Client: The target is a helix-hairpin-helix DNA-binding motif class 1 domain-containing protein from Pseudomonadota.

Target sequence: MASTRERASTREKTSTTNKAPTKKTLKAVKVNQATWQELAQSLPGIGEKRARAIVDYRKKNGKFKKADDLLNIPGIGEKILREMKPYLKI

Starting nanobody: QVQLQESGGGLVQAGDSLRLSCAASGRTISDYNVGWFRQAPGKEREFVAGISRGSGTTHYADFVKGRFTISRDNVKNTVYLQMNSLKPEDTAVYYCAAAERVYYFDRPEEYDYWGQGTQVTVSS

This is the structural model for those sequences.
């Protein structure tokens, strides 16, 4: 009876392509397609609880049409929405 | 804190159109989600249409989609329900309701402020 231990190595993708320092590049998340994990990772002020509420909201009410639709998510007020807008793709 | 007053109900014939108004006072209507609900005698109150705060994203119950249109006029501080191709089964008291936050648009419990209702009667 042989037991095989397998350690999965997470392969890190290291890119050393240097871009000239400029303004921070914005990375947007697709709010209608993203998992709650992707939303929590990408959106400032959005942790697991709020990210799950976003996903649940779109399942029940349909896809978001505008960023302001997110004001209905518990814990997302106007301040948080303003901060997260650059990272949203509708 | 926001007060809502419905108007525009009445008696019409099947196939007619009617426009309901929900005039808001005390506060700016675009800061509220607004829903239209209806209740026929002996039936539960049911969602008809909603419009979200700010952006004005619209939501419709399946049974009225295509015949009714919800809209908002920020200058008049009023939300409208345009009802076309009315049927006798649309006979009900129509209520507008508002809340600053609505997670489930079709749930009356989500709404904090209610109008008095306006009767719509559609005869065959």
């Amino acid at each position: 009876m042989a037991s095989t231990r397998e350690r999965a190595s997470t392969r890190e993708k290291t890119s050393t392509t240097n871009k000239a320092p400029t303004k921070k590049t914005l990375k947007a998340v697709k709010v209608n397609q993203a998992t709650w994990q992707e939303l929590a990772q990408s959106l400032p002020g959005i942790g697991e609880k709020r990210a799950r509420a976003i996903v649940d909201y779109r399942k029940k009410n349909g896809k978001f049409k505008k960023a302001d639709d997110l004001l209905n998510i518990p814990g997302i007020g106007e301040k948080i929405l303003r901060e997260m807008k650059p990272y949203l793709k509708i | 804190q926001v007060q809502l007053q419905e108007s525009g109900g009445g008696l019409v014939q099947a196939g007619d159109s009617l426009r309901l108004s929900c005039a808001a006072s005390g506060r700016t209507i675009s800061d509220y989600n607004v829903g239209w609900f209806r209740q026929a005698p002996g039936k539960e109150r049911e969602f008809v249409a909603g419009i979200s705060r700010g952006s004005g994203t619209t939501h419709y119950a399946d049974f009225v989609k295509g015949r009714f249109t919800i809209s908002r006029d920020n200058v008049k501080n009023t939300v409208y329900l345009q009802m076309n191709s009315l049927k006798p089964e649309d006979t009900a008291v129509y209520y507008c309701a508002a809340a600053e936050r609505v997670y489930y648009f079709d749930r009356p419990e989500e709404y904090d402020y209610w109008g008095q209702g306006t009767q719509v009667t559609v005869s065959s």

Consultant: Every structure and binding effect here is a computed prediction, not a measurement.

Client: Numbering each chain sequentially, what is the expected effect of F105W in the nanobody?

Consultant: It is expected to enhance binding. In CDR3, phenylalanine rests against target Y57. Tryptophan hydrogen-bonds to that tyrosine and packs against target N61, so the gain plausibly comes from a larger ring that also carries an NH donor. This mutant becomes the current lead.

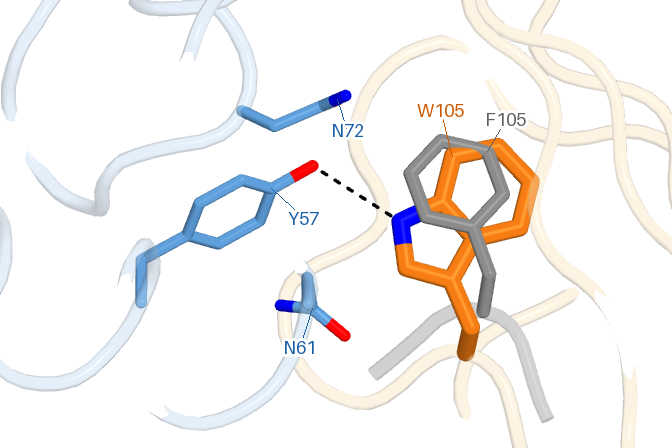
F105W is shown by target Y57, N61 and N72, with the old side chain gray, the new one orange and target residues blue. The close-ups each come from a single predicted structure, whose polar contacts are dashed; the text counts only contacts that most of the models share.

Client: Would R101H make the current lead better or worse at binding?

Consultant: Far worse, by prediction. This CDR3 arginine hydrogen-bonds to the target backbone at L71, I73 and I76 and lies against N72 and P74. Histidine only grazes target L71 and N72, probably lacking the reach and the array of donors that those backbone carbonyls need. R101 stays.

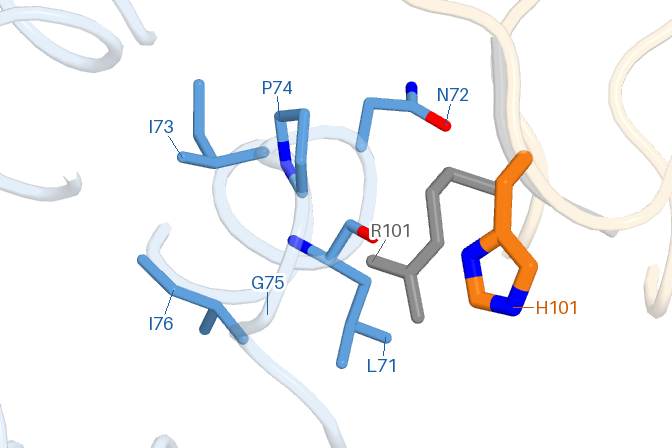
R101H is shown beside the target stretch from L71 to I76.

Client: Characterise the binding outcome of E100R together with W105F.

Consultant: Impaired binding is predicted. CDR3 position 100 only brushes target N72 with either side chain, while restoring phenylalanine at 105 gives up the hydrogen bond to target Y57 and the packing on N61. That loss could explain the result, so the pair says little about E100R itself. The current lead stands.

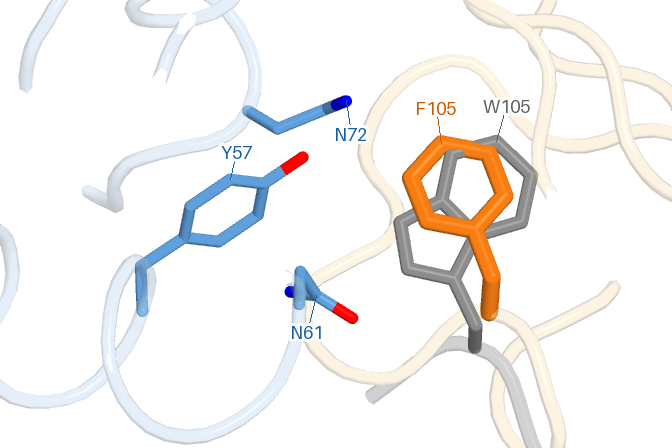
W105F is shown with target Y57, N61 and N72.

Client: How does G54Y look for binding?

Consultant: Unremarkable, with predicted binding about the same. The CDR2 glycine has no steady target contact, whereas tyrosine lies on target D68, L71 and N72. Hydrogen bonds also appear from binder S52 to target D69, and from binder Y103 and Y104 to target D56. The contacts don't explain why this brings no gain, and the mutant is not adopted.

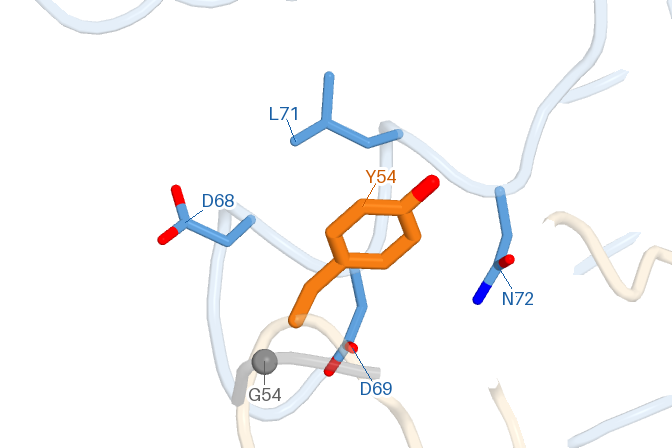
G54Y is shown by target D68, D69, L71 and N72, with the old binder laid onto the new pose.

Client: How would you characterise the impact of T57K plus Y103P on the bound state?

Consultant: The modelled bound state is greatly destabilised, with no reliable pose. In CDR2, T57 normally touches target K65 and hydrogen-bonds to D69. In CDR3, Y103 sits against target A53, Y57, I73 and P74, and its backbone bonds to N61. Lysine could repel target K65, while proline removes the aromatic ring and constrains the backbone. Either could be responsible, and neither is kept.

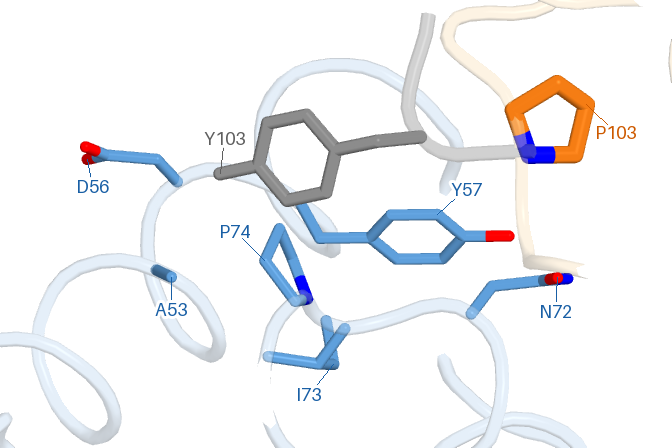
Y103P is laid onto the earlier design's pose, among target A53, Y57, I73 and P74.

Client: What should I expect from T57V?

Consultant: It is expected to diminish binding sharply. Valine is close to threonine in shape but lacks the hydroxyl for bonding to target D69. The mutant has no trustworthy pose to inspect, though so large a loss from so small a change suggests that the hydroxyl matters. T57 stays.

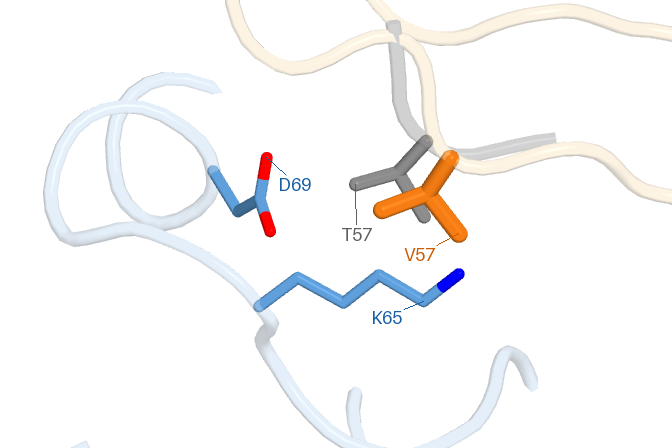
T57V is shown with target K65 and D69.

Client: Hypothetically, would S55D make binding worse or better?

Consultant: Much worse, in the prediction. The CDR2 serine touches target K66 and hydrogen-bonds to D69. Aspartate still touches K66, but loses that bond and presses a negative charge against target D68. This acidic patch seems to prefer a neutral donor, and the serine is retained.

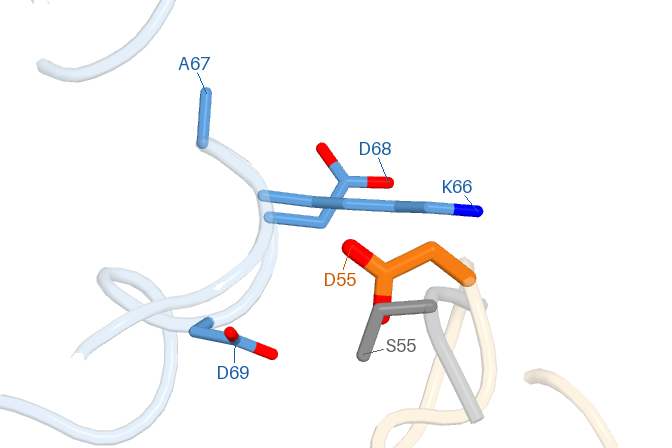
S55D is shown beside target K66, A67, D68 and D69.

Client: Characterise the outcome of S52N with V102Y.

Consultant: Severely impaired binding is predicted. S52 in CDR2 only skims target D69 and N72, while V102 in CDR3 bonds through its backbone to target N72. A bulky tyrosine might displace that backbone, but the mutant cannot be placed with confidence and the two effects cannot be separated here. The pair is dropped.

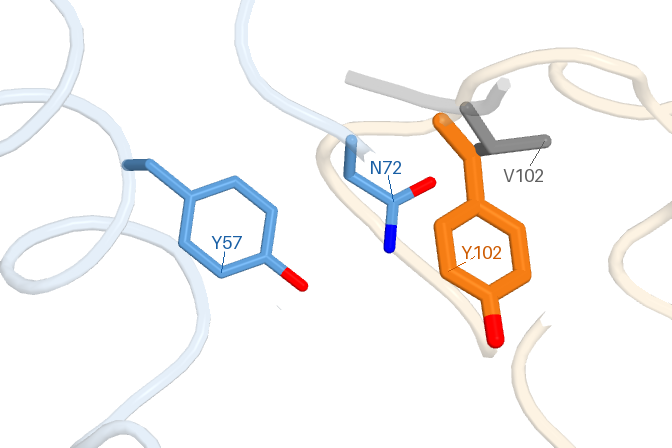
V102Y is shown with target Y57 and N72.

Client: How do Y103R and W105Q look together?

Consultant: Very poor; predicted binding deteriorates steeply. In the current lead, Y103 covers target A53, Y57, I73 and P74, and W105 engages target Y57 and N61. No dependable pose remains with both replaced. Flexible polar chains probably cannot supply the flat packing surfaces of those rings, though each mutation's share is unknown. Both rings stay.

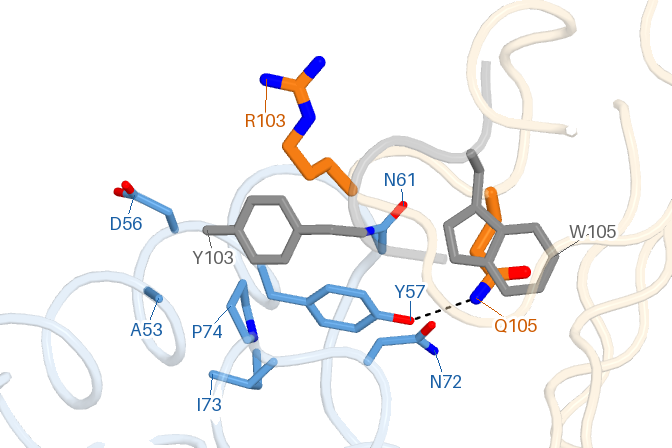
Y103R and W105Q are shown with target A53, Y57, N61, I73 and P74.

Client: What does T57L do to the bound state?

Consultant: It is predicted to be strongly destabilised. Leucine keeps the contact with target K65 but loses the hydrogen bond to D69, and new packing of binder H59 on target N61 does not compensate. As with valine, hydrophobic contact appears to be no substitute for the hydroxyl. The current lead is unchanged.

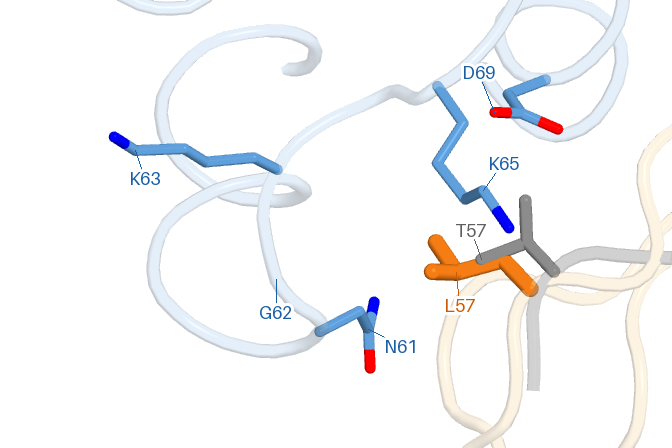
T57L is shown near target N61, K65 and D69.

Client: What is the expected effect of V102I combined with W105F?

Consultant: They are expected to diminish binding greatly. No convincing pose emerges, so the fate of the backbone bond from binder position 102 to target N72 is unknown. Phenylalanine cannot make tryptophan's hydrogen bond to target Y57, and isoleucine's extra bulk may add to the damage. Neither is carried forward.

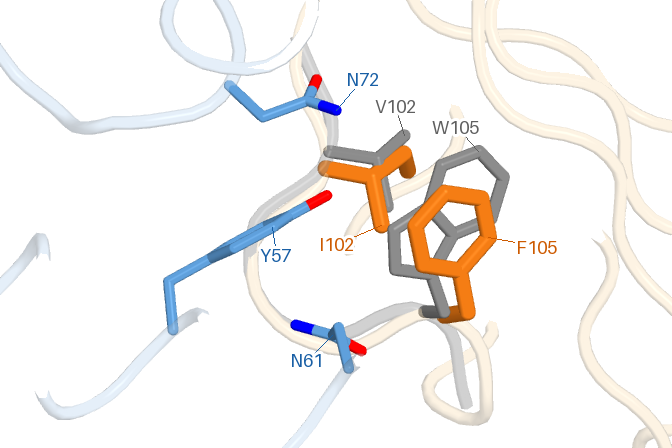
W105F and V102I are shown with target Y57, N61 and N72.

Client: Would R101Q make this a better binder or a worse one?

Consultant: A far worse one, as modelled. Glutamine can donate hydrogen bonds, but it is shorter than arginine and uncharged, and the mutant finds no reliable pose. Taken with histidine, this suggests that the target backbone at L71, I73 and I76 wants arginine's long, positive side chain. R101 is kept.

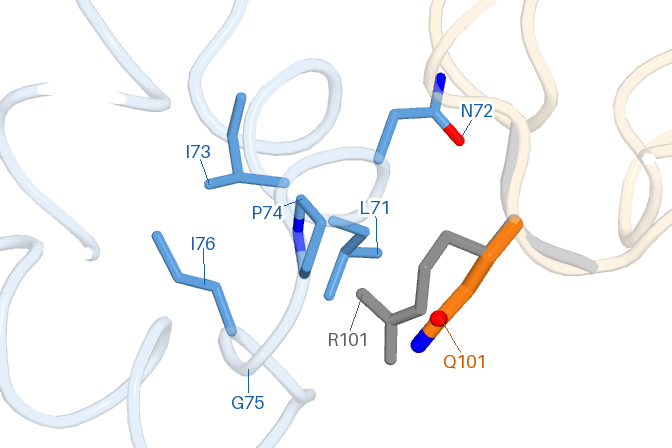
R101Q is laid onto the earlier design's pose, beside target L71 through I76.

Client: Characterise the binding outcome of R53K.

Consultant: Predicted binding is heavily impaired. The CDR2 arginine lies against target L71 and forms a salt bridge with target E78. Lysine preserves the packing and the charge but loses the bridge, so reach and geometry seem to count as well as charge. The arginine stays.

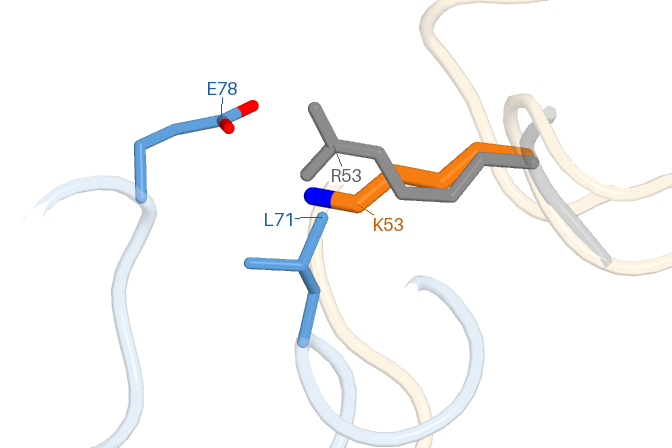
R53K is shown with target L71 and E78.

Client: How does T57E look?

Consultant: Very poor; computed binding falls a long way, and the pose is uncertain. Glutamate removes the hydroxyl that bonds to target D69 and would put a negative charge near that aspartate. Any attraction to target K65 is apparently not enough, and T57 remains.

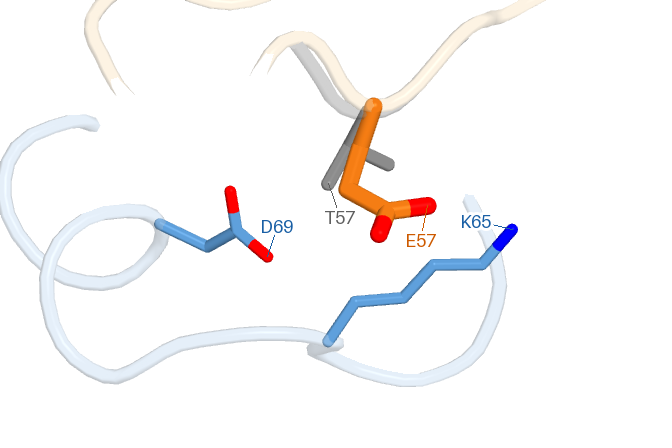
T57E is laid onto the earlier design's pose, next to target K65 and D69.

Client: How do S52N and G54Y together affect the bound state?

Consultant: It is predicted to be stabilised. Binder Y54 packs on target D68, L71 and N72, where glycine has no steady contact. Binder N52 touches only lightly, adding target Y57 and D68 to serine's D69 and N72. Binder S55 also gains packing on target D68 and D69, and binder Y103 a hydrogen bond to target D56.

Since G54Y alone is neutral, S52N appears to help in its company, perhaps by settling CDR2 against the target helix. That also casts suspicion on V102Y in the earlier pair. This mutant becomes the current lead.

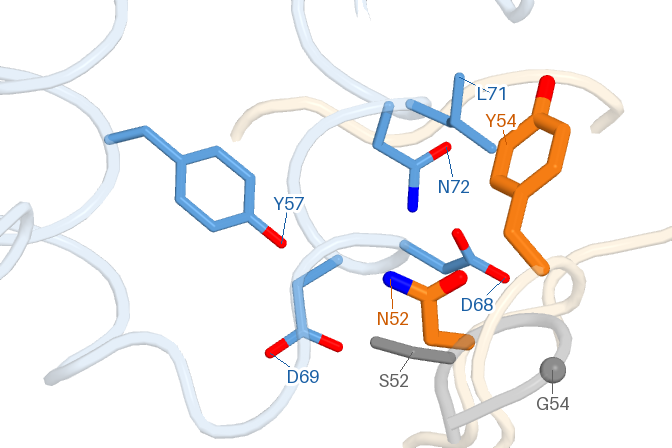
G54Y and S52N are shown with target Y57, D68, D69, L71 and N72.

Client: What effect is expected from N33L?

Consultant: It is expected to weaken binding drastically. This CDR1 asparagine hydrogen-bonds to target N72. Leucine is similar in size but has no polar group, which probably leaves the target's amide short of a partner, although there is no firm pose to confirm it. N33 stays.

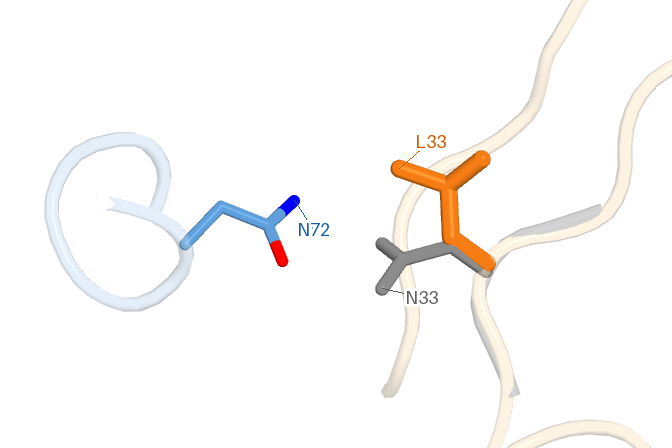
N33L is laid onto the earlier design's pose, beside target N72.

Client: Would E100R on its own make binding worse or better?

Consultant: Better, by prediction. Both side chains merely graze target N72, so direct contacts don't explain the gain; a change in longer-range electrostatics or loop shape is possible. The earlier loss with W105F may therefore reflect the missing tryptophan, though the background differs. E100R joins the current lead.

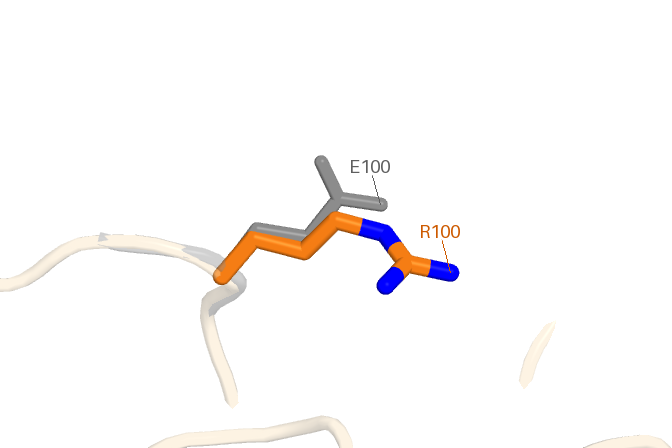
E100R is shown with no target residue close enough to be drawn.

Client: Characterise the outcome of Y103R alone.

Consultant: Greatly impaired binding is predicted. Arginine forms a salt bridge with target D56 and keeps the backbone bond to N61. However, it loses tyrosine's packing on target A53, D56, Y57, I73 and P74, and the bond to A53's backbone.

Elsewhere, binder T58 gains a backbone bond to target K65, but binder Y54 loses its packing on target D68, and binder S55 and H59 lose hydrogen bonds to target K66 and N61 respectively. A salt bridge seems a poor trade for a well-seated ring, and Y103 stays.

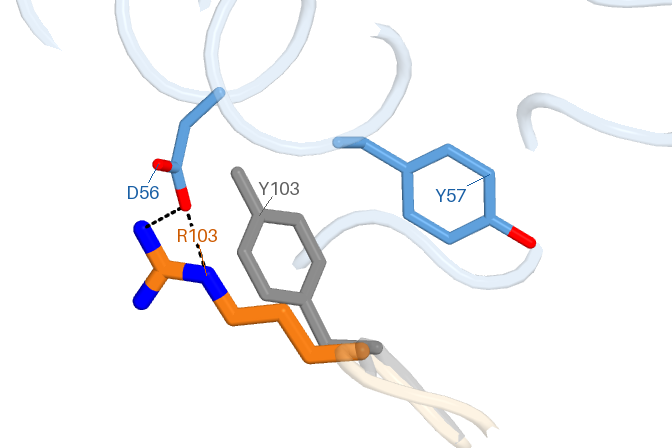
Y103R is shown by target D56 and Y57, with the old binder laid onto the new pose.

Client: Which design is best overall?

Consultant: The one carrying S52N, G54Y, E100R and F105W. It is predicted to bind far better than the starting nanobody, and its interface is modelled with confidence.

Final sequence: QVQLQESGGGLVQAGDSLRLSCAASGRTISDYNVGWFRQAPGKEREFVAGINRYSGTTHYADFVKGRFTISRDNVKNTVYLQMNSLKPEDTAVYYCAAARRVYYWDRPEEYDYWGQGTQVTVSS

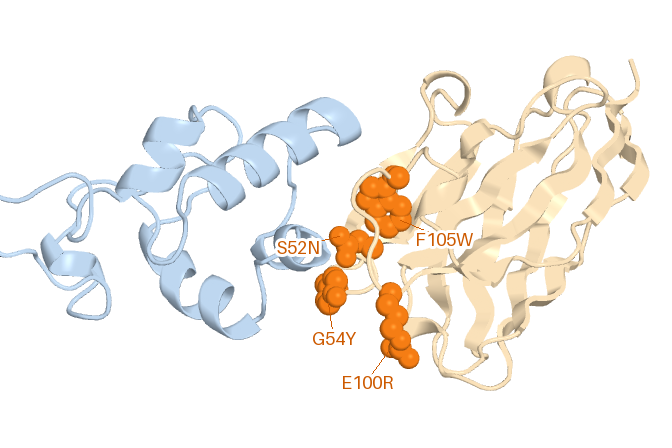
The whole final complex is shown with the target pale blue, the binder pale orange and the side chains that differ from the start as orange spheres.

Client: What does this target want from a binder?

Consultant: The predictions favor aromatic rings that can also hydrogen-bond in CDR3: Y103 on the patch formed by target A53, D56, Y57, I73 and P74, and W105 at target Y57 and N61. Around target L71 and N72, they favor binder R101 reaching the backbone, N33 offering an amide, and a compact V102 bonding through its own backbone. Binder Y104 and D106 also meet target K60, but their importance is untested.

In CDR2, they favor small hydroxyl side chains at 55 and 57 for target D69, and Y54 on the target helix when paired with binder N52. Arginine is preferred to lysine at binder 53, although its salt bridge is absent from the final model, and to glutamate at 100, for unclear reasons.

They argue against acidic residues facing target D68 and D69, hydrophobic replacements for binder N33 or T57, shorter side chains at 101, probably extra bulk at 102, and giving up the ring at 103, even for a salt bridge.